# Antibody mutations at the surface of a HicA toxin

Target, a bacterial HicA family toxin from a type II toxin-antitoxin system: MPRVTADMIIRALKKAGFVKVDQSGSHQKWYNYETEKQTIVPYHRGEIIRPKTFRRILEGAGLSVEDFDRFRGKKK

Starting antibody Fv: VH: QVQLVQSGAEVKKPGASVKVSCKAFGYLFTNYKMHWVRQAPGQGLEWVGWIKINNGKTNYAQKFQGRVTMTRDTSISTAYMELSRLRSDDTAVYYCARGEDVGSFGAIWGQGTMVTVSS VL: DIQMTQSPSSVSASVGDRVTIACRASESINQRLNWYQQRPGKAPQLLIYAADVLQSGVPSRFSGSGSGTDFTLTINSLQPEDFATYYCQQIGPNSRTFGGGTKLEIK

Modelled complex:
């Protein structure tokens, strides 16, 4: 599992059309108005996101790991 | 290969209705919303509404509530927009445009359908 | 509903110029804003979504910026194919309002 930070996830979410719509403490709510999906990102600068949390974030966003790799610039 | 093909130009009298079709090719039709946008001659773009293809749910701009109906037929991959009680200021090119996985729409547009409303 | 005001309504420029187009929302829309290009006689084309993300295939001379109510589209080193009308659009749960457009003309 590669090292994945909150900033990497946020960049992919933004390229996938999500915008931040709310924040409670470190928890940011991201929403996609076209797909109507939402997901919660725990934001701490530089912190590595645990694999279960990473999968939960992507699942809530309706994104596969392949989608995440595509949106951060990795080719399949 | 992905393409939206719209029905031909229409000439209508005030008070009539028009139904514009938009046939989709080269993608899974049910996976996306379809947006409708119009443009009066020499004027800007105006969003009319969207339809969610998978379940038929719609969202119309306030200006068109009560006059517009959007439908689809998934068996022929075709979306429809019907506008009733036509007025001369409904004269416009009507476009369909596909929603995108990336939270936007308008990477894929139909060619447009001119609807002329005149006495 | 949310009103979108574009300025200027038209601009004359030369090839190689840098052009900036502004869009203002009547209330905060965070980054829920798209930019479109429309060449005469053609359907619009998506340039930028989420305020600053370039659509696939759009040249890097285009860029978007802004959040909240004030947004800009910038074209660096204007090319002949960039003479067109540009529209911003807010993306909301209940409406998807376009700005009035900015016509970019060759000087």
């Amino acid at each position: 599992m590669p090292r994945v930070t909150a900033d990497m996830i946020i960049r992919a979410l933004k390229k996938a059309g999500f915008v931040k719509v709310d924040q409670s403490g470190s928890h940011q709510k991201w929403y996609n108005y076209e797909t109507e999906k939402q997901t919660i990102v725990p934001y701490h600068r530089g912190e590595i996101i645990r694999p279960k949390t990473f999968r939960r974030i992507l699942e809530g966003a309706g994104l596969s790991v392949e989608d995440f790799d595509r949106f951060r610039g990795k080719k399949k | 290969q992905v393409q939206l093909v719209q029905s031909g130009a229409e000439v209508k009298k005030p008070g009539a209705s028009v139904k514009v079709s938009c046939k989709a090719f080269g993608y899974l039709f049910t996976n996306y919303k379809m947006h409708w946008v119009r443009q009066a001659p020499g004027q800007g773009l105006e969003w009319v509404g969207w339809i969610k293809i998978n379940n038929g749910k719609t969202n119309y701009a306030q200006k068109f509530q009560g006059r517009v109906t959007m439908t689809r037929d998934t068996s022929i991959s075709t979306a429809y927009m019907e506008l009733s009680r036509l007025r001369s200021d409904d004269t416009a090119v009507y476009y369909c445009a596909r929603g995108e996985d990336v939270g936007s729409f308008g990477a894929i547009w139909g060619q447009g359908t001119m609807v002329t409303v005149s006495s | 509903d949310i009103q979108m005001t574009q300025s200027p309504s038209s601009v004359s420029a030369s090839v190689g110029d840098r052009v900036t187009i502004a869009c203002r929302a009547s209330e905060s829309i965070n980054q829920r804003l798209n930019w479109y290009q429309q060449r005469p006689g053609k359907a619009p084309q998506l340039l930028i979504y989420a305020a600053d993300v370039l659509q696939s295939g759009v040249p890097s001379r285009f860029s978007g910026s802004g959040s909240g109510t004030d947004f800009t589209l910038t074209i660096n080193s204007l090319q002949p194919e960039d003479f067109a009308t540009y529209y911003c659009q807010q993306i909301g749960p209940n409406s998807r309002t376009f700005g009035g457009g900015t016509k970019l003309e060759i000087k």

The site includes target Lys14 to Val21, running from a helix into a strand, and Asn32 to Glu36, where a loop presents Tyr33, Glu34 and Thr35. Helical Phe71 also contributes.

Antibody residues are marked heavy or light and numbered sequentially along each chain; unmarked residues belong to the target. Each step mutates the parent sequence, the best design so far. Every structure and verdict reflects how a prediction model sees the interface, and none comes from an experiment.

## Light R96F

Light Arg96, in CDR-L3, forms a salt bridge with Glu34. What happens with phenylalanine there?

Prediction: The variant comes out behind, and the model cannot place it reliably. Losing the charge that pairs with Glu34 is the likely cause.

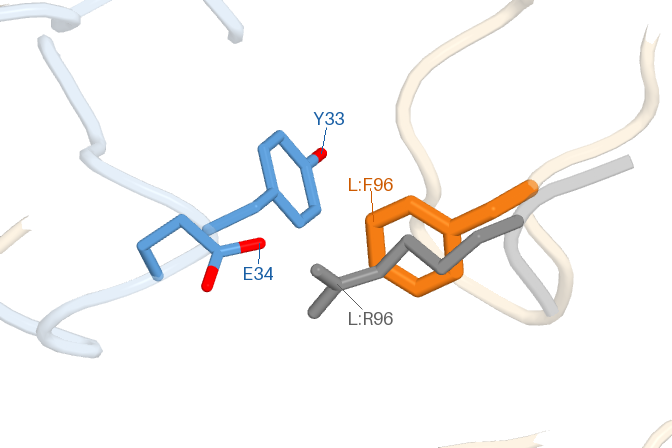
Light R96F near Tyr33 and Glu34, with the old side chain gray, the new one orange and target residues blue. In every panel, a dashed line is a polar contact in that particular model; a bond that most other predictions lack is treated as absent in the text.

## Heavy K33Q

Heavy Lys33, in CDR-H1, hydrogen-bonds to the backbone of Tyr33 and Glu34, rests against Glu34 and forms a salt bridge with Glu36. How does glutamine fare?

Prediction: It is far less likely to bind, by the model, and no dependable pose emerges. This parent probably relies on the lysine's charge and reach to hold the acidic loop.

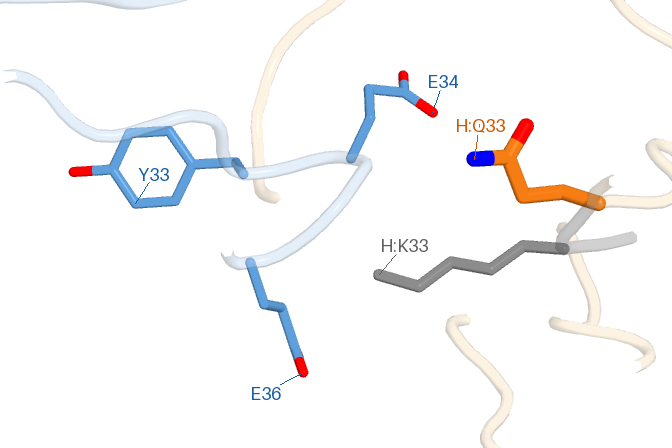
Heavy K33Q with Tyr33, Glu34 and Glu36.

## Heavy G99Y

Heavy Gly99, in CDR-H3, only grazes Glu34. What does tyrosine do?

Prediction: It is tolerated, finishing about level, and is not carried forward. The ring lies against Glu34 and heavy Asp101 meets Thr35, so there appears to be room, but little reward for filling it.

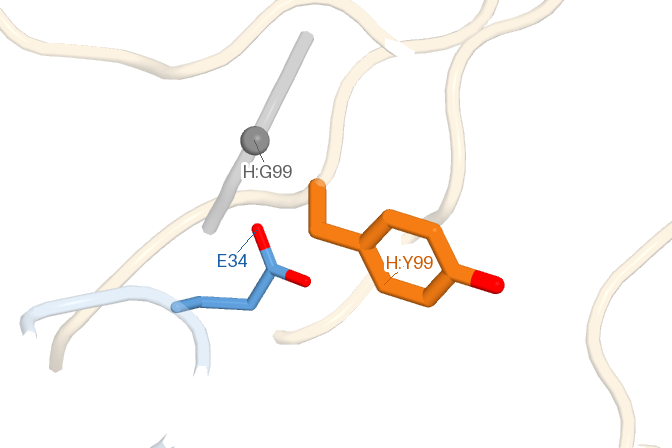
Heavy G99Y beside Glu34.

## Heavy K33F

What if phenylalanine replaces heavy Lys33, with its links to Tyr33, Glu34 and Glu36?

Prediction: The mutation is severely damaging, leaving the complex uncertain. A bulky nonpolar ring can reproduce neither the hydrogen bonds nor the salt bridge, which plausibly explains the drop.

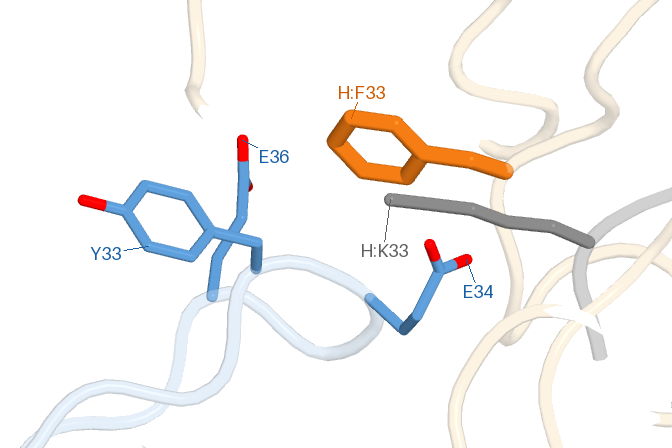
Heavy K33F with Tyr33, Glu34 and Glu36.

## Heavy H35D

Heavy His35, in CDR-H1, hydrogen-bonds to Glu34. How does aspartate compare?

Prediction: It falls far behind, with no trustworthy placement. The change probably removes a partner for Glu34 and sets a repelling charge beside it.

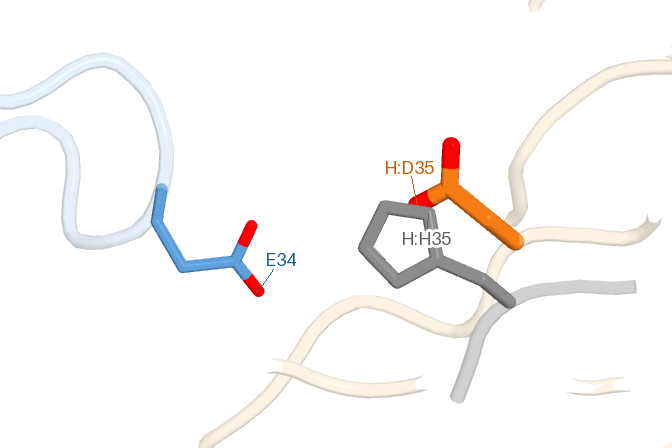
Heavy H35D beside Glu34.

## Heavy K57R

Heavy Lys57, in CDR-H2, has no consistent contact with the target. What follows from a switch to arginine?

Prediction: The variant comes out ahead and becomes the parent sequence. Heavy Arg57 forms a salt bridge with Glu36 and light Ile91 settles against Tyr33, while heavy Lys33 loses its bond to the Glu34 backbone. Arginine's longer reach and broad charged tip may engage an acid that lysine misses.

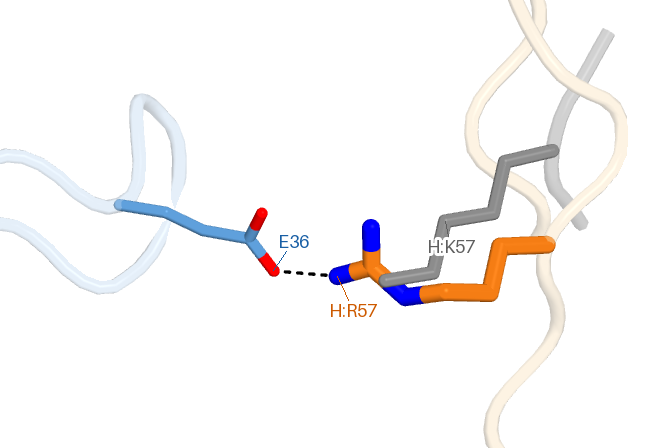
Heavy K57R beside Glu36.

## Light R96F with heavy Arg57

Light Arg96 still pairs with Glu34. How does phenylalanine fare in this parent?

Prediction: It is again damaging. The ring only brushes Glu34, and heavy Val102 loses its packing against Ala16, although heavy Lys52 gains some against Glu36. The added bridge to Glu36 apparently cannot stand in for the one to Glu34.

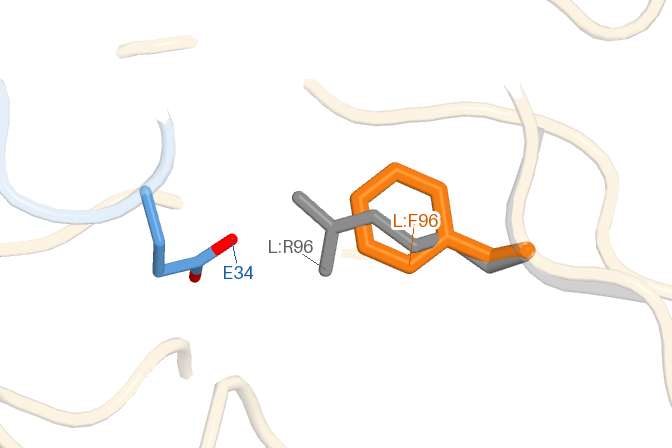
Light R96F near Glu34, with the old binder laid onto the new pose.

## Light R32V

Light Arg32, in CDR-L1, lies against Val19 and Tyr33. What does valine change?

Prediction: Binding becomes less likely, by the model. Valine keeps Val19 but not Tyr33, and the bridge from light Arg96 to Glu34 disappears, though heavy Lys33 regains its bond to the Glu34 backbone. Valine seems too short to span both target residues.

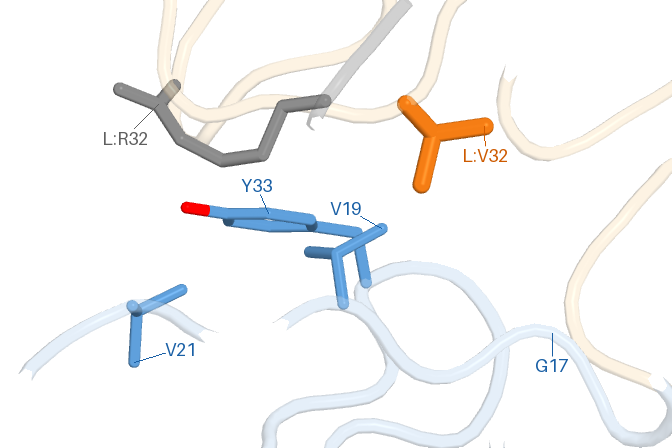
Light R32V with Gly17, Val19, Val21 and Tyr33.

## Heavy R57E

Heavy Arg57 pairs with Glu36. What if glutamate reverses its charge?

Prediction: The variant trails its parent. Heavy Glu57 makes no lasting contact, and heavy Lys33 stops packing against Glu36. This fits a preference for positive charge that can reach that acid.

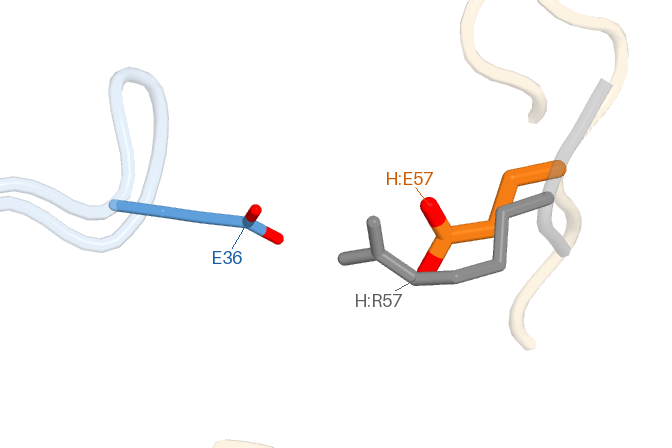
Heavy R57E beside Glu36.

## Light P93S

Light Pro93, in CDR-L3, sits against Tyr33. How does serine do?

Prediction: It comes out behind, with no stable contact of its own. Proline probably gives the aromatic ring a nonpolar surface and may also stiffen the antibody loop.

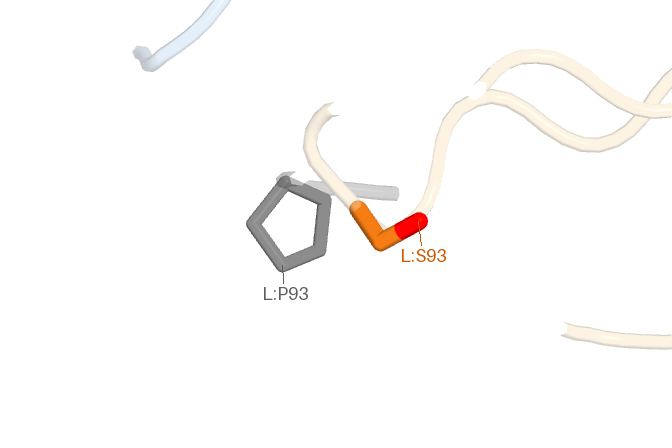
Light P93S, with the old binder laid onto the new pose and no target residue near enough to draw.

## Heavy K33R

Heavy Lys33 now bonds to the Tyr33 backbone, packs against Glu34 and Glu36, and forms a salt bridge with the latter. What about arginine?

Prediction: The swap is damaging. Arginine keeps the salt bridge, touches Glu34 and bonds to the backbone of both Tyr33 and Glu34, so the contacts do not readily explain the result. Charge alone is evidently not enough.

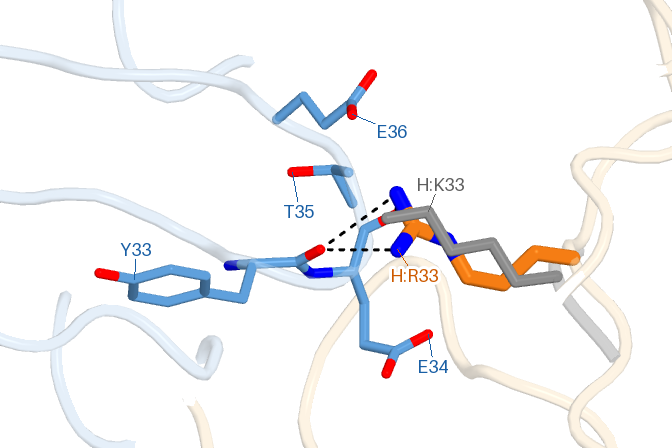
Heavy K33R with Tyr33, Glu34, Thr35 and Glu36.

## Heavy K33N

And if asparagine replaces the same lysine against Tyr33, Glu34 and Glu36?

Prediction: It is tolerated, about even with the parent, which keeps lysine. Asparagine hydrogen-bonds to the backbone and side chain of Glu34, heavy Trp50 meets Glu36, and light Arg96 bonds to the Tyr33 backbone. These contacts may offset the lost bridge, especially with heavy Arg57 attending to Glu36. Glutamine and phenylalanine were tried without that arginine, so they are not directly comparable.

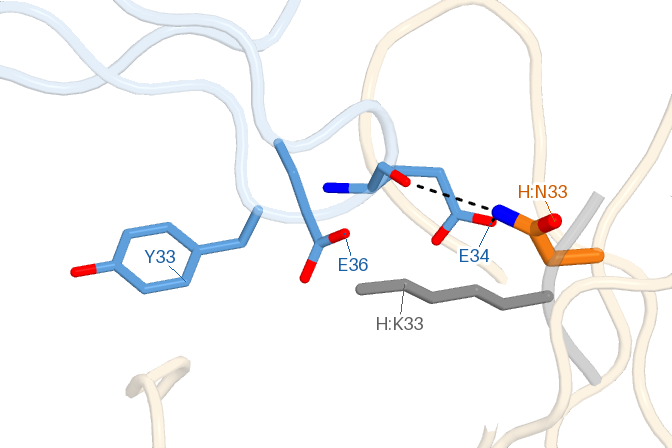
Heavy K33N with Tyr33, Glu34 and Glu36.

## Light A50D

Light Ala50, in CDR-L2, makes only glancing contact with Lys14 and Val19. What does aspartate bring?

Prediction: The model finds binding far less likely and settles on no clear arrangement. Despite the nearby positive Lys14, the spot may be too tight or too sheltered from water for a carboxylate.

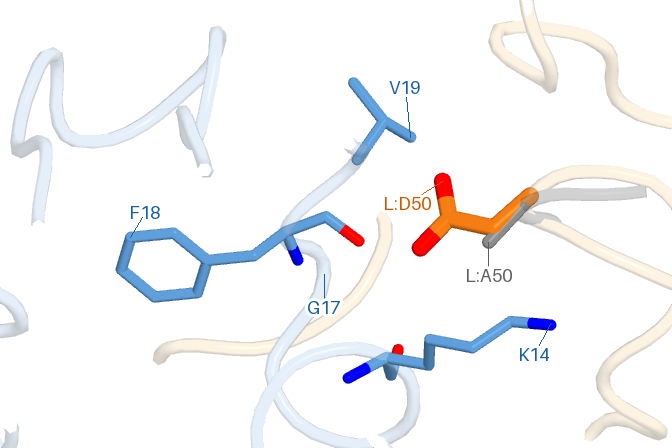
Light A50D with Lys14, Gly17, Phe18 and Val19.

## Heavy H35N

Heavy His35 both hydrogen-bonds to Glu34 and leans on it. How does asparagine compare?

Prediction: It comes out behind and has no regular target contact. Heavy Val102 loses Ala16, although heavy Lys52 packs against Glu36 and light Arg96 bonds to the Tyr33 backbone. Like aspartate, asparagine is probably too short to do histidine's job.

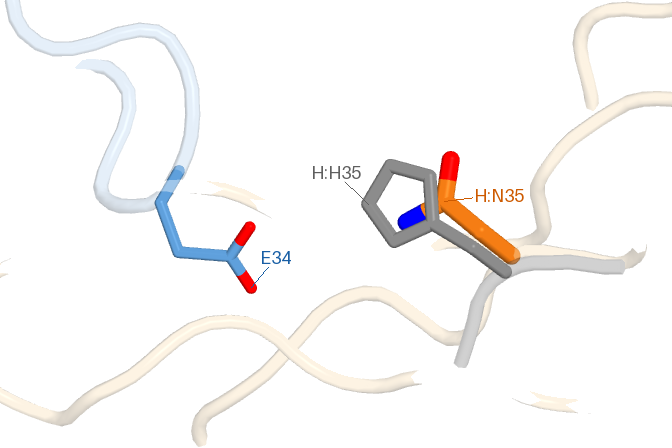
Heavy H35N beside Glu34.

## Heavy D101R

Heavy Asp101, in CDR-H3, hydrogen-bonds through its backbone to Asn32. What happens with arginine?

Prediction: The mutation is strongly advantageous and joins the parent sequence. Arginine only skims Ala16, Asn32 and Thr35, but heavy Gly103 gains a backbone-to-backbone hydrogen bond with Ala16. The benefit may come from reseating the loop, or from removing negative charge near the target's glutamates.

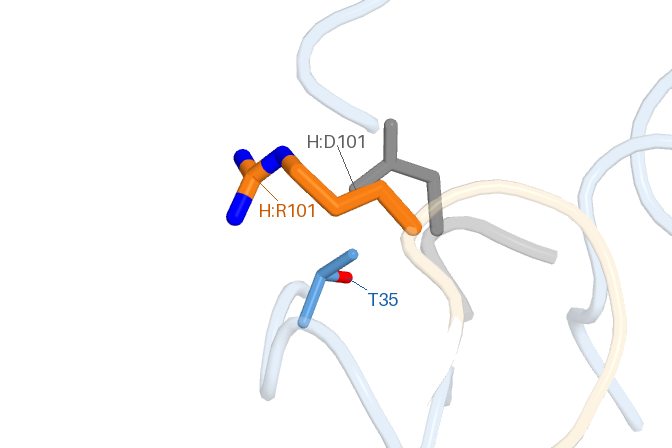
Heavy D101R beside Thr35.

## Heavy V102P

Heavy Val102, in CDR-H3, nestles against Ala16 and Phe71. What does proline do?

Prediction: It lands far behind. Proline makes only faint contact with Ala16, Gly17, Asn32 and Thr35, and the bonds from heavy Gly103 to Ala16 and from light Asn30 to the Lys20 backbone vanish. Its constrained backbone probably bends the loop away from the nonpolar patch.

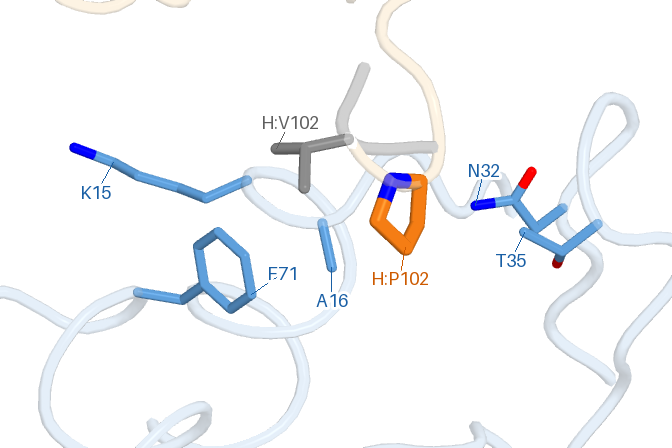
Heavy V102P with Lys15, Ala16, Asn32, Thr35 and Phe71.

## Heavy E100N

Heavy Glu100, in CDR-H3, hardly meets Glu34. How does asparagine fare?

Prediction: The change is highly damaging. Contact with Glu34 stays marginal, but heavy Gly103 loses its bond to Ala16. Direct contacts explain little here; the glutamate may instead support the loop's shape.

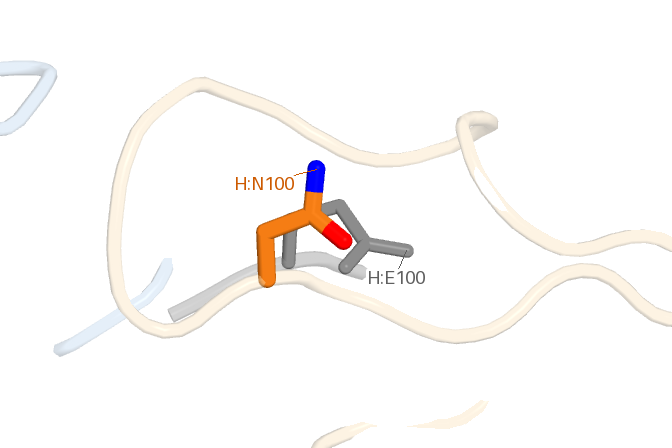
Heavy E100N, with no target residue near enough to draw.

## The resulting design

The best design carries heavy K57R/D101R and comes out far ahead of the start in the prediction, with a confidently modelled interface.

Its sequence: VH: QVQLVQSGAEVKKPGASVKVSCKAFGYLFTNYKMHWVRQAPGQGLEWVGWIKINNGRTNYAQKFQGRVTMTRDTSISTAYMELSRLRSDDTAVYYCARGERVGSFGAIWGQGTMVTVSS VL: DIQMTQSPSSVSASVGDRVTIACRASESINQRLNWYQQRPGKAPQLLIYAADVLQSGVPSRFSGSGSGTDFTLTINSLQPEDFATYYCQQIGPNSRTFGGGTKLEIK

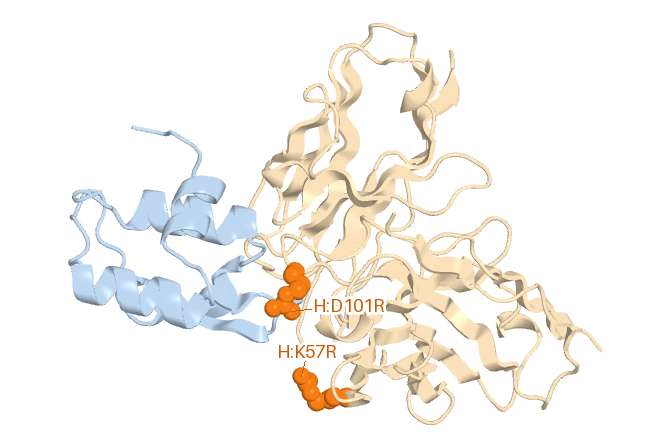
The whole final complex, with the target pale blue, the binder pale orange and side chains that differ from the start as orange spheres.

## What does this target want from a binder?

The predictions favor well-placed positive charges and hydrogen-bonding groups around the two glutamates: heavy His35 and light Arg96 for Glu34, and heavy Lys33, Lys52 and Arg57 for Glu36. With heavy Arg57 present, asparagine also serves at heavy position 33.

They also favor packing by heavy Val102 on Ala16 and Phe71, by light Ile91 and Pro93 on Tyr33, and by the long light Arg32 across Val19 and Tyr33. Light Gln31, Tyr49, Asp52 and Val53 cover Lys14 and Lys15 in the model, though no step tests them. CDR-H3 does best with heavy Glu100, Arg101 and Val102 together, where heavy Gly103 bonds to Ala16.

The predictions argue against acids at heavy positions 35 and 57 or light position 50, against glutamine, phenylalanine or arginine at heavy position 33, and against proline at heavy position 102. They likewise disfavor shortening the side chains that reach Tyr33 and Glu34. Even residues with little direct contact, such as heavy Glu100 and light Ala50, can be costly to change.